Nanobody Recognition of a Bacterial RelE/StbE-Family Toxin

The target is the RelE/StbE-family mRNA interferase toxin of a bacterial type II toxin-antitoxin system, possibly one domain of it: MIRVIYARAFDKQYKKLPAPLRLKFKERRDIFLEDPLSPILNKHKLHGEYGGLFGINVTGDYRAVYRNIDEETIEFIAIGTHHQLYGS
The binder is a nanobody, and its starting sequence is: QVQLQESGGGSVQAGGSLTLSCAASGYTERMYSAGWFRQAPGKENEGVAAIIISTGTETYADSVKGRFTISRDNAKDTVYLRMNSLKPEDTAIYYCASVLPRSALELGPGYWGQGTQVTVSS

This is the structural model for those sequences.
């Protein structure tokens, strides 16, 4: 059973999102936990500030960034638009 | 260590077909999911198709639904992508990827092949 935790920065960003986008993230999170290779997630390796981490698509221009904590725990660390997270 | 090797790429005319293969070695008996990604020149990586090995559940990008089929041959530890009705926009390097089961560590990097080129000319 994979445990999901959320960084303080993620929580702050998440609270600012409209409710439909928050629901979409929950849907994508559930798909991600079922199969991280699911095409709709468009899992991608990150560079620069988030180098060594991975991103997934939420909807439209929105992305979520996560990291592995240990064998059973994943932490979502940021959520936002492509520009807000990656600067483009 | 898991190693993935793609094959079956090549050049075809629009409307043609190709089948890609991804042969897995190493800890393949522990593979949870396998999938195909592609990257066209100057573009970001794009998910194409994935299959959960234990359930056989297939998922596809909207851009390829009805044209591409992912499958697996458990006896050969090989995953396939049958691509029909190819279009010039399908031109890309295609990468096989896999993840192992029941570990958050495997939700991170996963395993990736070196890629095989597919070129579709109009």
């Amino acid at each position: 059973m994979i445990r999901v935790i959320y960084a303080r920065a993620f929580d702050k960003q998440y609270k600012k999102l409209p409710a439909p986008l928050r629901l979409k993230f929950k849907e994508r999170r559930d798909i991600f936990l079922e199969d991280p290779l699911s095409p709709i997630l468009n899992k991608h390796k990150l560079h620069g500030e988030y180098g060594g981490l991975f991103g997934i698509n939420v909807t439209g221009d929105y992305r979520a960034v996560y990291r592995n904590i240990d064998e059973e725990t994943i932490e979502f660390i940021a959520i936002g638009t492509h520009h807000q997270l990656y600067g483009s | 260590q898991v190693q993935l090797q793609e094959s079956g790429g090549g050049s075809v005319q629009a409307g043609g077909s190709l089948t890609l293969s991804c042969a897995a070695s190493g800890y393949t008996e522990r593979m949870y999911s396998a999938g195909w990604f592609r990257q066209a020149p100057g573009k970001e990586n794009e998910g194409v198709a994935a299959i959960i090995i234990s359930t056989g559940t297939e998922t596809y990008a909207d851009s390829v639904k009805g044209r591409f089929t992912i499958s697996r041959d458990n006896a050969k530890d090989t995953v396939y992508l049958r691509m029909n009705s190819l279009k010039p926009e399908d031109t890309a390097i295609y990468y096989c990827a896999s993840v192992l089961p029941r570990s958050a560590l495997e939700l991170g990097p996963g395993y990736w092949g070196q890629g095989t080129q597919v070129t579709v000319s109009s």

Toxins of this family cut messenger RNA and are held in check by a partner antitoxin. Residues are numbered sequentially along each chain shown, so nanobody numbers may differ from standard antibody schemes. All mutations are in the nanobody. Structures and outcomes alike are computed, not measured: each binding effect is a prediction drawn from a modelled interface, and whether any of these designs really binds is unknown.

The site combines a greasy surface with polar and charged surroundings. On the target, Ile2, Phe32, Pro36, Leu37, Phe54 and Ile74 offer hydrophobic contacts, Glu34, Asp35, Asp70, Glu71 and Glu72 bring negative charge, and Lys43 brings positive charge. In the starting model, the nanobody's CDR1 places Tyr32 and Ser33 near Glu34 and Asp35. Ala50 and Ile52 of CDR2 meet Leu37 and Asp35. The long CDR3 does most of the work: Val99 packs against Pro36 and Leu37, Ala104 makes backbone hydrogen bonds to Asn68 and Glu71, and Leu107 sits among Ile2, Phe32, Pro36 and Ile74. This design is the first baseline.

1. The first variant combines A104P, L107R and G108T, all in CDR3. Its predicted effect is strongly negative, and the baseline stays. Ala104 packs along the target's Glu71 to Ile74 stretch, Leu107 fills a hydrophobic patch, and Gly108 makes backbone hydrogen bonds to Lys43 and Asn68. With the three mutations together, the model finds no dependable placement for these residues. One likely contributor is the charge of Arg107, which is poorly suited to the patch formed by Ile2, Phe32, Pro36 and Ile74.

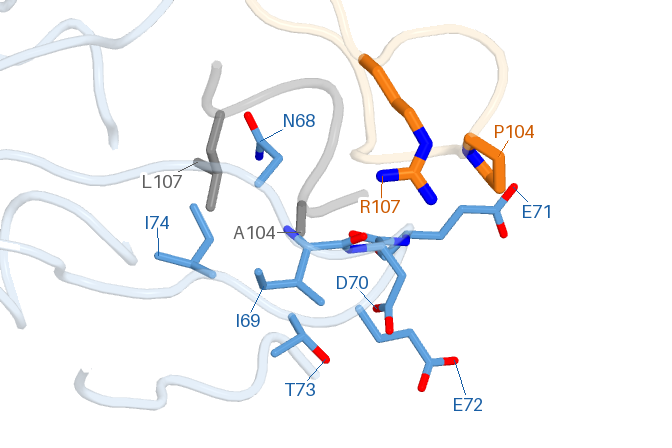
Close-up of L107R and A104P laid onto the earlier design's pose, with the old side chains gray, the new ones orange and target residues including Asn68, Glu71 and Ile74 blue. Each close-up shows one of several predicted models, with close polar atoms joined by dashes; a bond that most other predictions lack is treated as absent in the text.

2. A34I, L107H and P109F are made together on the same baseline. The modelled interface deteriorates badly, and the mutations are dropped. Ala34 lies at the edge of the target's Leu37, Leu107 occupies the hydrophobic patch, and Pro109 packs on Phe54. None of the replacements can be placed reliably. Histidine is more polar than leucine, which may count against it at 107, but the separate effects of the three mutations cannot be told apart.

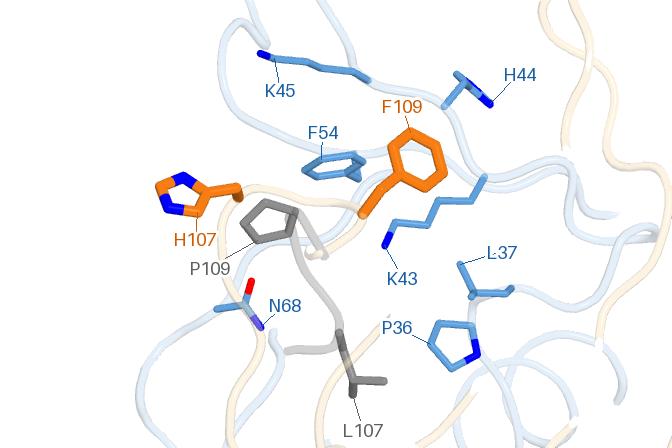
Close-up of L107H and P109F laid onto the earlier design's pose, with Pro36, Lys43, Phe54 and Asn68 among the target residues drawn.

3. Y32N in CDR1 is paired with V99P in CDR3. The predicted effect is again strongly negative, leaving the baseline unchanged. Tyr32 hydrogen-bonds through its side chain to the backbone of the target's Glu34, while Val99 packs on Pro36 and Leu37. The variant yields no trustworthy arrangement for either residue. Asparagine is smaller than tyrosine and lacks its aromatic ring, so lost bulk at 32 is a plausible part of the problem.

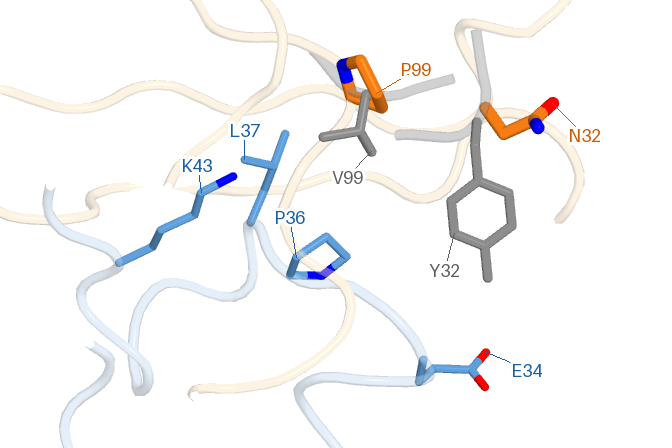
Close-up of Y32N and V99P laid onto the earlier design's pose, with the target's Glu34, Pro36, Leu37 and Lys43 drawn.

4. This variant carries S33T, I52P and A97L, one mutation in each CDR. The modelled interface is far poorer than the baseline, which is retained. Ser33 hydrogen-bonds to the target's Asp35, Ile52 packs on the same residue, and Ala97 rests on Leu37. All three contacts lose their definition in the new model. Leucine is larger than alanine and may crowd position 97, though nothing here separates it from its companions.

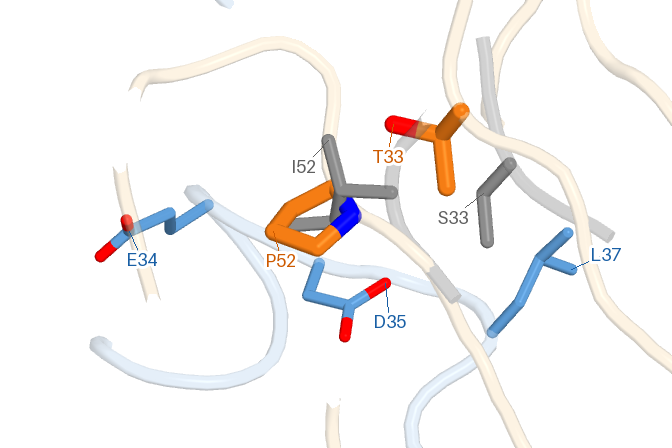
Close-up of S33T and I52P, with the target's Glu34, Asp35 and Leu37 drawn.

5. T57S in CDR2 is combined with P109Y in CDR3. The predicted effect is positive, and this variant becomes the baseline. Residue 57 has no steady contact with the target before or after. At 109, proline's packing on Phe54 gives way to tyrosine packing on Asn68. Elsewhere, Leu105 no longer packs on Asp70 and Glu71, and Leu107 gives up its contact with Phe32. The listed contacts therefore do not explain the gain, and the two mutations are not tested apart.

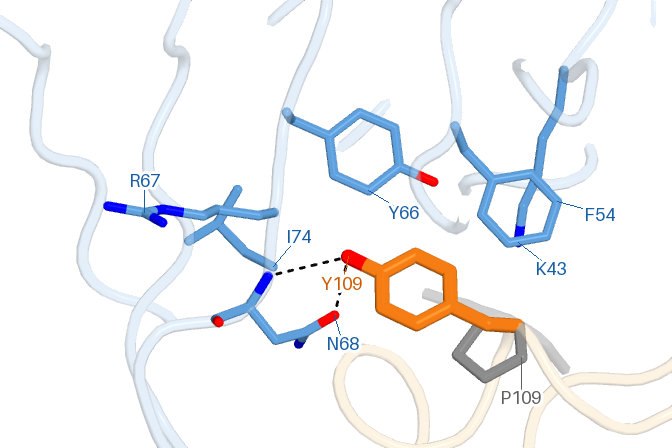
Close-up of P109Y, with Lys43, Phe54, Tyr66 and Asn68 among the target residues drawn.

6. I52G and L105I are introduced into the new baseline. The outcome is a large predicted loss, so neither is kept. Ile52 packs on the target's Asp35, and Leu105 makes a backbone hydrogen bond to Asn68. The model cannot position either replacement with confidence. Glycine removes the side chain that Ile52 uses against Asp35, a likely cost, whereas L105I is a modest change whose own effect remains unclear.

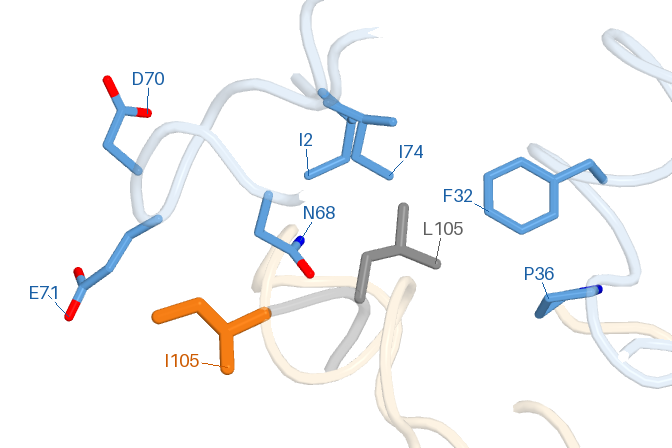
Close-up of L105I, with Phe32, Asn68, Asp70 and Glu71 among the target residues drawn.

7. I52L, A97H and Y109F come next. The predicted effect is negative, though less severe than a collapse of the interface, and the baseline holds. Leu52 still packs on the target's Asp35. His97 keeps its contact with Leu37 and adds a hydrogen bond to Lys43, while Ser33 newly packs on Leu37. Against this, Phe109 only grazes Lys43, Phe54 and Asn68, and the framework's Glu44 loses its salt bridge with Arg63. Phenylalanine lacks tyrosine's polar group, which may weaken its contact with polar Asn68.

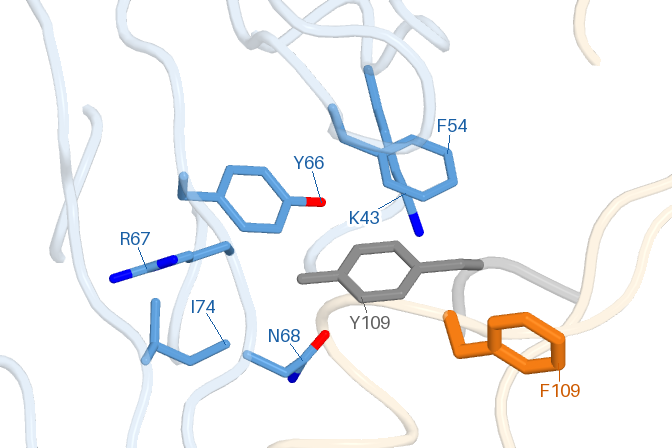
Close-up of Y109F, with Lys43, Phe54, Tyr66 and Asn68 among the target residues drawn.

8. Three CDR3 mutations are made at once: L105V, L107W and Y109R. The modelled interface improves greatly, and the variant is the new baseline. Leu107 had no steady target contact in the previous model. Trp107 packs across Ile2, Phe32, Leu33, Glu34, Asp35 and Pro36, and adds hydrogen bonds to Phe32 and Lys43. Val105 packs on Asn68 in place of leucine's backbone hydrogen bond, and Arg109 packs on Phe54 while its backbone bonds to Lys43. Framework Asn45 also gains packing on His44. The large aromatic surface of Trp107 probably suits this greasy patch, but the three mutations share the credit.

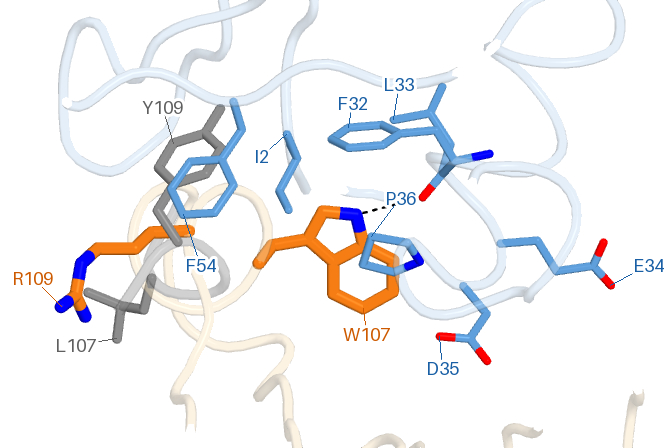
Close-up of L107W and Y109R, with the old binder laid onto the new pose and Ile2, Phe32, Pro36 and Phe54 among the target residues drawn.

9. S33Y and T59K are added to this baseline. The predicted effect is close to neutral, and the baseline is kept. Ser33's hydrogen bond to the target's Asp35 is replaced by tyrosine packing on Asp35 and Pro36. Lys59 forms a salt bridge with Asp35 and packs on Pro39, where Thr59 had only skimmed the surface. Yet Tyr32 loses its hydrogen bond to Glu34, and Trp107 no longer packs on Asp35. The attraction between opposite charges may simply be offset by these losses.

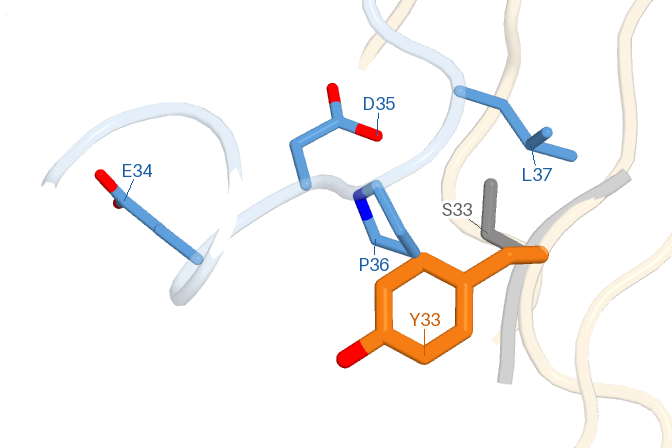
Close-up of S33Y, with the target's Glu34, Asp35, Pro36 and Leu37 drawn.

10. A50M in CDR2 is tested with V99I in CDR3. The modelled interface deteriorates, and the mutations are not carried forward. Met50 extends the contact from Leu37 alone to Asp35, Leu37, Ser38 and Pro39, and Ile99 keeps valine's packing on Pro36 and Leu37. Other contacts suffer: Tyr32 loses its hydrogen bond to Glu34, Val105 its packing on Asn68, and Trp107 its packing on Phe32. Methionine's greater size may disturb the surrounding fit, so that local gains do not pay for losses elsewhere.

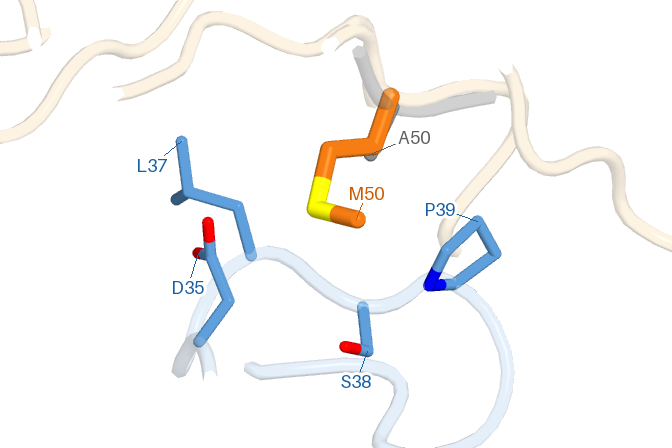
Close-up of A50M, with the target's Asp35, Leu37, Ser38 and Pro39 drawn.

11. S103N, A104P and W107R all fall in CDR3. Their combined predicted effect is strongly negative, and the baseline remains. Asn103 still packs on the target's Glu71. Pro104, however, loses alanine's backbone hydrogen bonds to Asn68 and Glu71 and its packing on Glu72, Thr73 and Ile74. Arg107 is left near Asn68, without any of tryptophan's broad contacts. A charged side chain is probably a poor substitute for a large aromatic one here. The framework contacts of Asn45 with His44 and Trp112 with Lys43 also vanish.

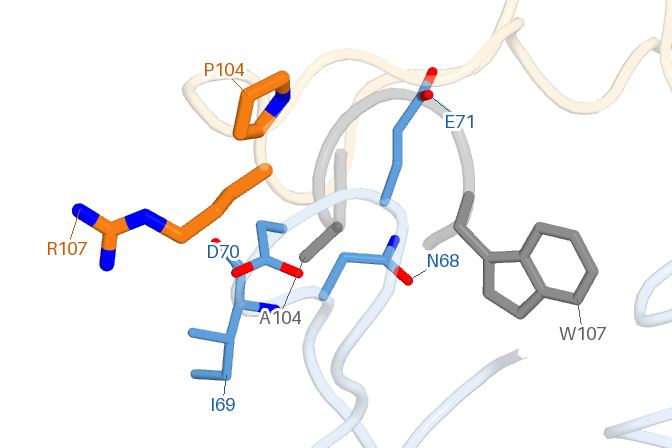
Close-up of W107R and A104P, with the old binder laid onto the new pose and the target's Asn68, Ile69, Asp70 and Glu71 drawn.

12. The next variant brings together A34S, A104R and G108D. The modelled interface is much worse, and the baseline stands. Ser34 remains at the margin of the target's Leu37, much as alanine does. Arg104 keeps only a light touch on Glu71, losing alanine's backbone bonds and packing. Asp108 loses glycine's backbone hydrogen bonds to Lys43 and Tyr66. Val105 no longer packs on Asn68, and Trp107 loses its side-chain hydrogen bond to the backbone of Phe32. Arginine's bulk at 104 may be hard to fit where small alanine sits close to the target.

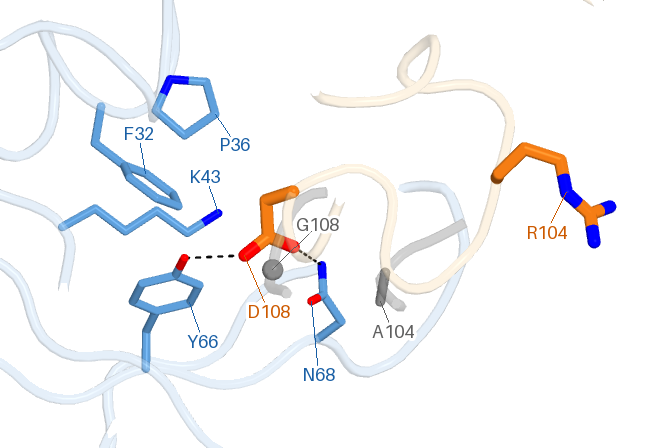
Close-up of A104R and G108D, with the old binder laid onto the new pose and the target's Phe32, Pro36, Lys43, Tyr66 and Asn68 drawn.

13. G35A, V105P and G110Q are combined. A large predicted loss follows, and none is adopted. In the baseline, Gly35 lies beside the target's Leu37, Val105 packs on Asn68, and Gly110 skirts Lys43. The variant gives no settled position for any of the three. Both glycines are replaced by larger residues, which may strain a close fit, but the contacts cannot show which mutation matters most.

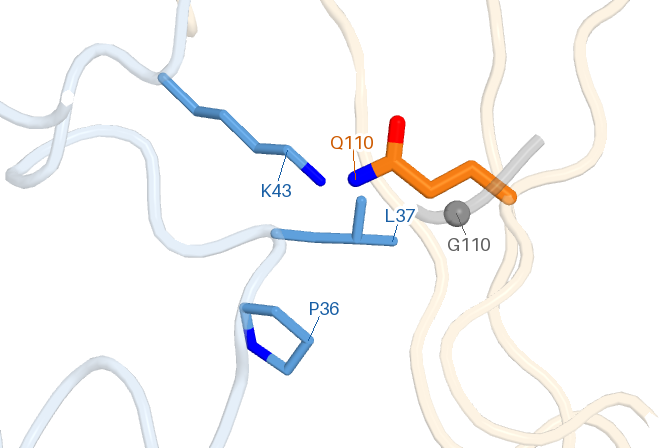
Close-up of G110Q, with the target's Pro36, Leu37 and Lys43 drawn.

14. Y32K and S103E each introduce a charge. The predicted effect is strongly negative, and the baseline is unchanged. Lys32 hovers near the target's Glu34 without replacing tyrosine's hydrogen bond, despite the opposite charges. Glu103 has only a marginal contact with Glu71, on which Ser103 packs. Repulsion between these two negative side chains is a reasonable inference. Val105 also loses its packing on Asn68.

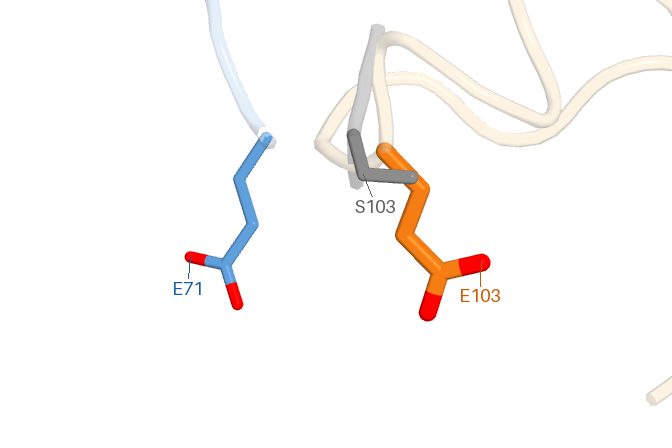
Close-up of S103E, with the target's Glu71 drawn.

15. G35T, T59R and S98G are tried together. The modelled interface deteriorates severely, so the baseline is retained. Locally, Thr35 gains packing on Leu37 and a hydrogen bond to its backbone, and Arg59 packs on Pro39. Gly98 stays at the fringe of Leu37. But Ala50 shifts its packing from Leu37 to Pro39, Val105 leaves Asn68, and Trp107 loses its backbone hydrogen bond to Lys43. Threonine is larger than glycine and may displace its neighbors, making the new contacts costly.

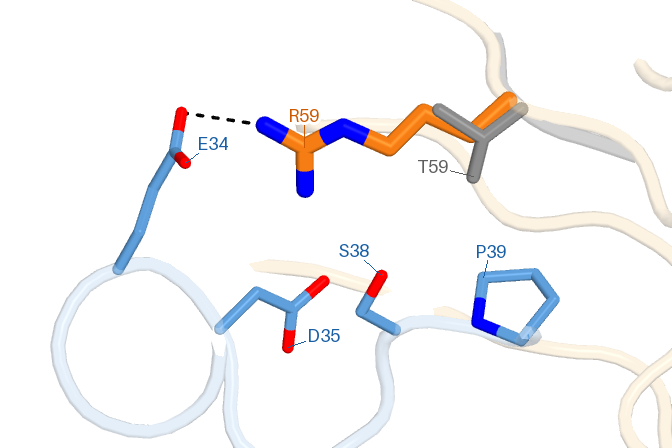
Close-up of T59R, with the target's Glu34, Asp35, Ser38 and Pro39 drawn.

16. S33T returns, now with V99G. The predicted effect is strongly negative, and the baseline is kept. Ser33 hydrogen-bonds to the target's Asp35, and Val99 packs on Pro36 and Leu37. Neither contact survives in a dependable form. Glycine removes valine's hydrophobic side chain, a probable loss beside Pro36 and Leu37, while the contribution of S33T stays unresolved.

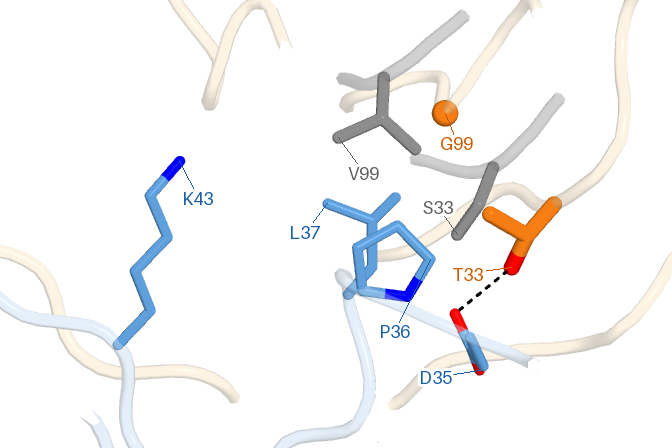
Close-up of S33T and V99G, with the target's Asp35, Pro36, Leu37 and Lys43 drawn.

17. Y32F is paired with A34G in CDR1. The predicted effect is essentially nil, and the baseline is not replaced. Phe32 loses tyrosine's hydrogen bond to the backbone of Glu34 but packs on Asp35. Gly34 still lies close to Leu37, as alanine does, and Asn45 loses its packing on His44. Keeping an aromatic ring at 32 may compensate for the missing polar group.

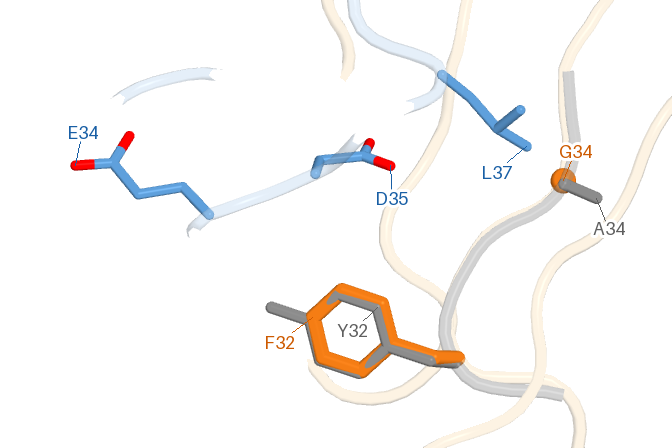
Close-up of Y32F and A34G, with the target's Glu34, Asp35 and Leu37 drawn.

The best design overall is the variant from paragraph 8, which differs from the start by T57S, L105V, L107W and P109R and is predicted to be far better: QVQLQESGGGSVQAGGSLTLSCAASGYTERMYSAGWFRQAPGKENEGVAAIIISTGSETYADSVKGRFTISRDNAKDTVYLRMNSLKPEDTAIYYCASVLPRSAVEWGRGYWGQGTQVTVSS

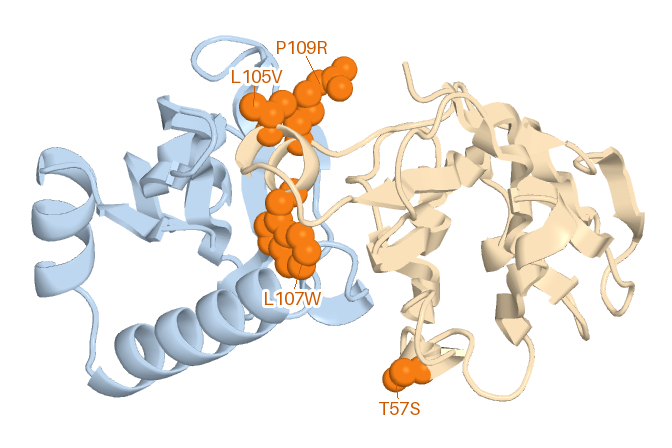
The whole final complex, with the target pale blue, the nanobody pale orange and the side chains that differ from the start shown as orange spheres.

What this target wants, as far as the predictions go, is a CDR3 that covers its greasy patch while keeping close backbone contact. Position 107 is central. The predictions favor a large aromatic there, with tryptophan spanning Ile2, Phe32, Leu33 and Pro36; arginine and histidine appear only in variants that fare much worse. Position 109 is more tolerant: tyrosine and arginine both occur in improved variants, while phenylalanine occurs only in poorer ones, always with other mutations.

Next to this, small residues are favored where the chains run close. Ala104 bonds through its backbone to Asn68 and Glu71, and Gly108 to Lys43 and Tyr66; every replacement tried at either position belongs to a much poorer variant. The same holds for Gly35. Val99 suits Pro36 and Leu37, and neither proline, glycine nor isoleucine accompanies a gain. Valine at 105 belongs to the best design, but its own share is unknown.

Toward Glu34 and Asp35, an aromatic at 32 looks preferable to asparagine or lysine. Serine at 33 is a sound choice and tyrosine appears tolerated, whereas threonine comes only with large losses. Lysine at 59 can pair with Asp35, without a net predicted benefit. Negative charge facing Glu71 is best avoided. The broader lesson is that a new local contact is not enough: several variants gain one and still lose, because contacts elsewhere give way.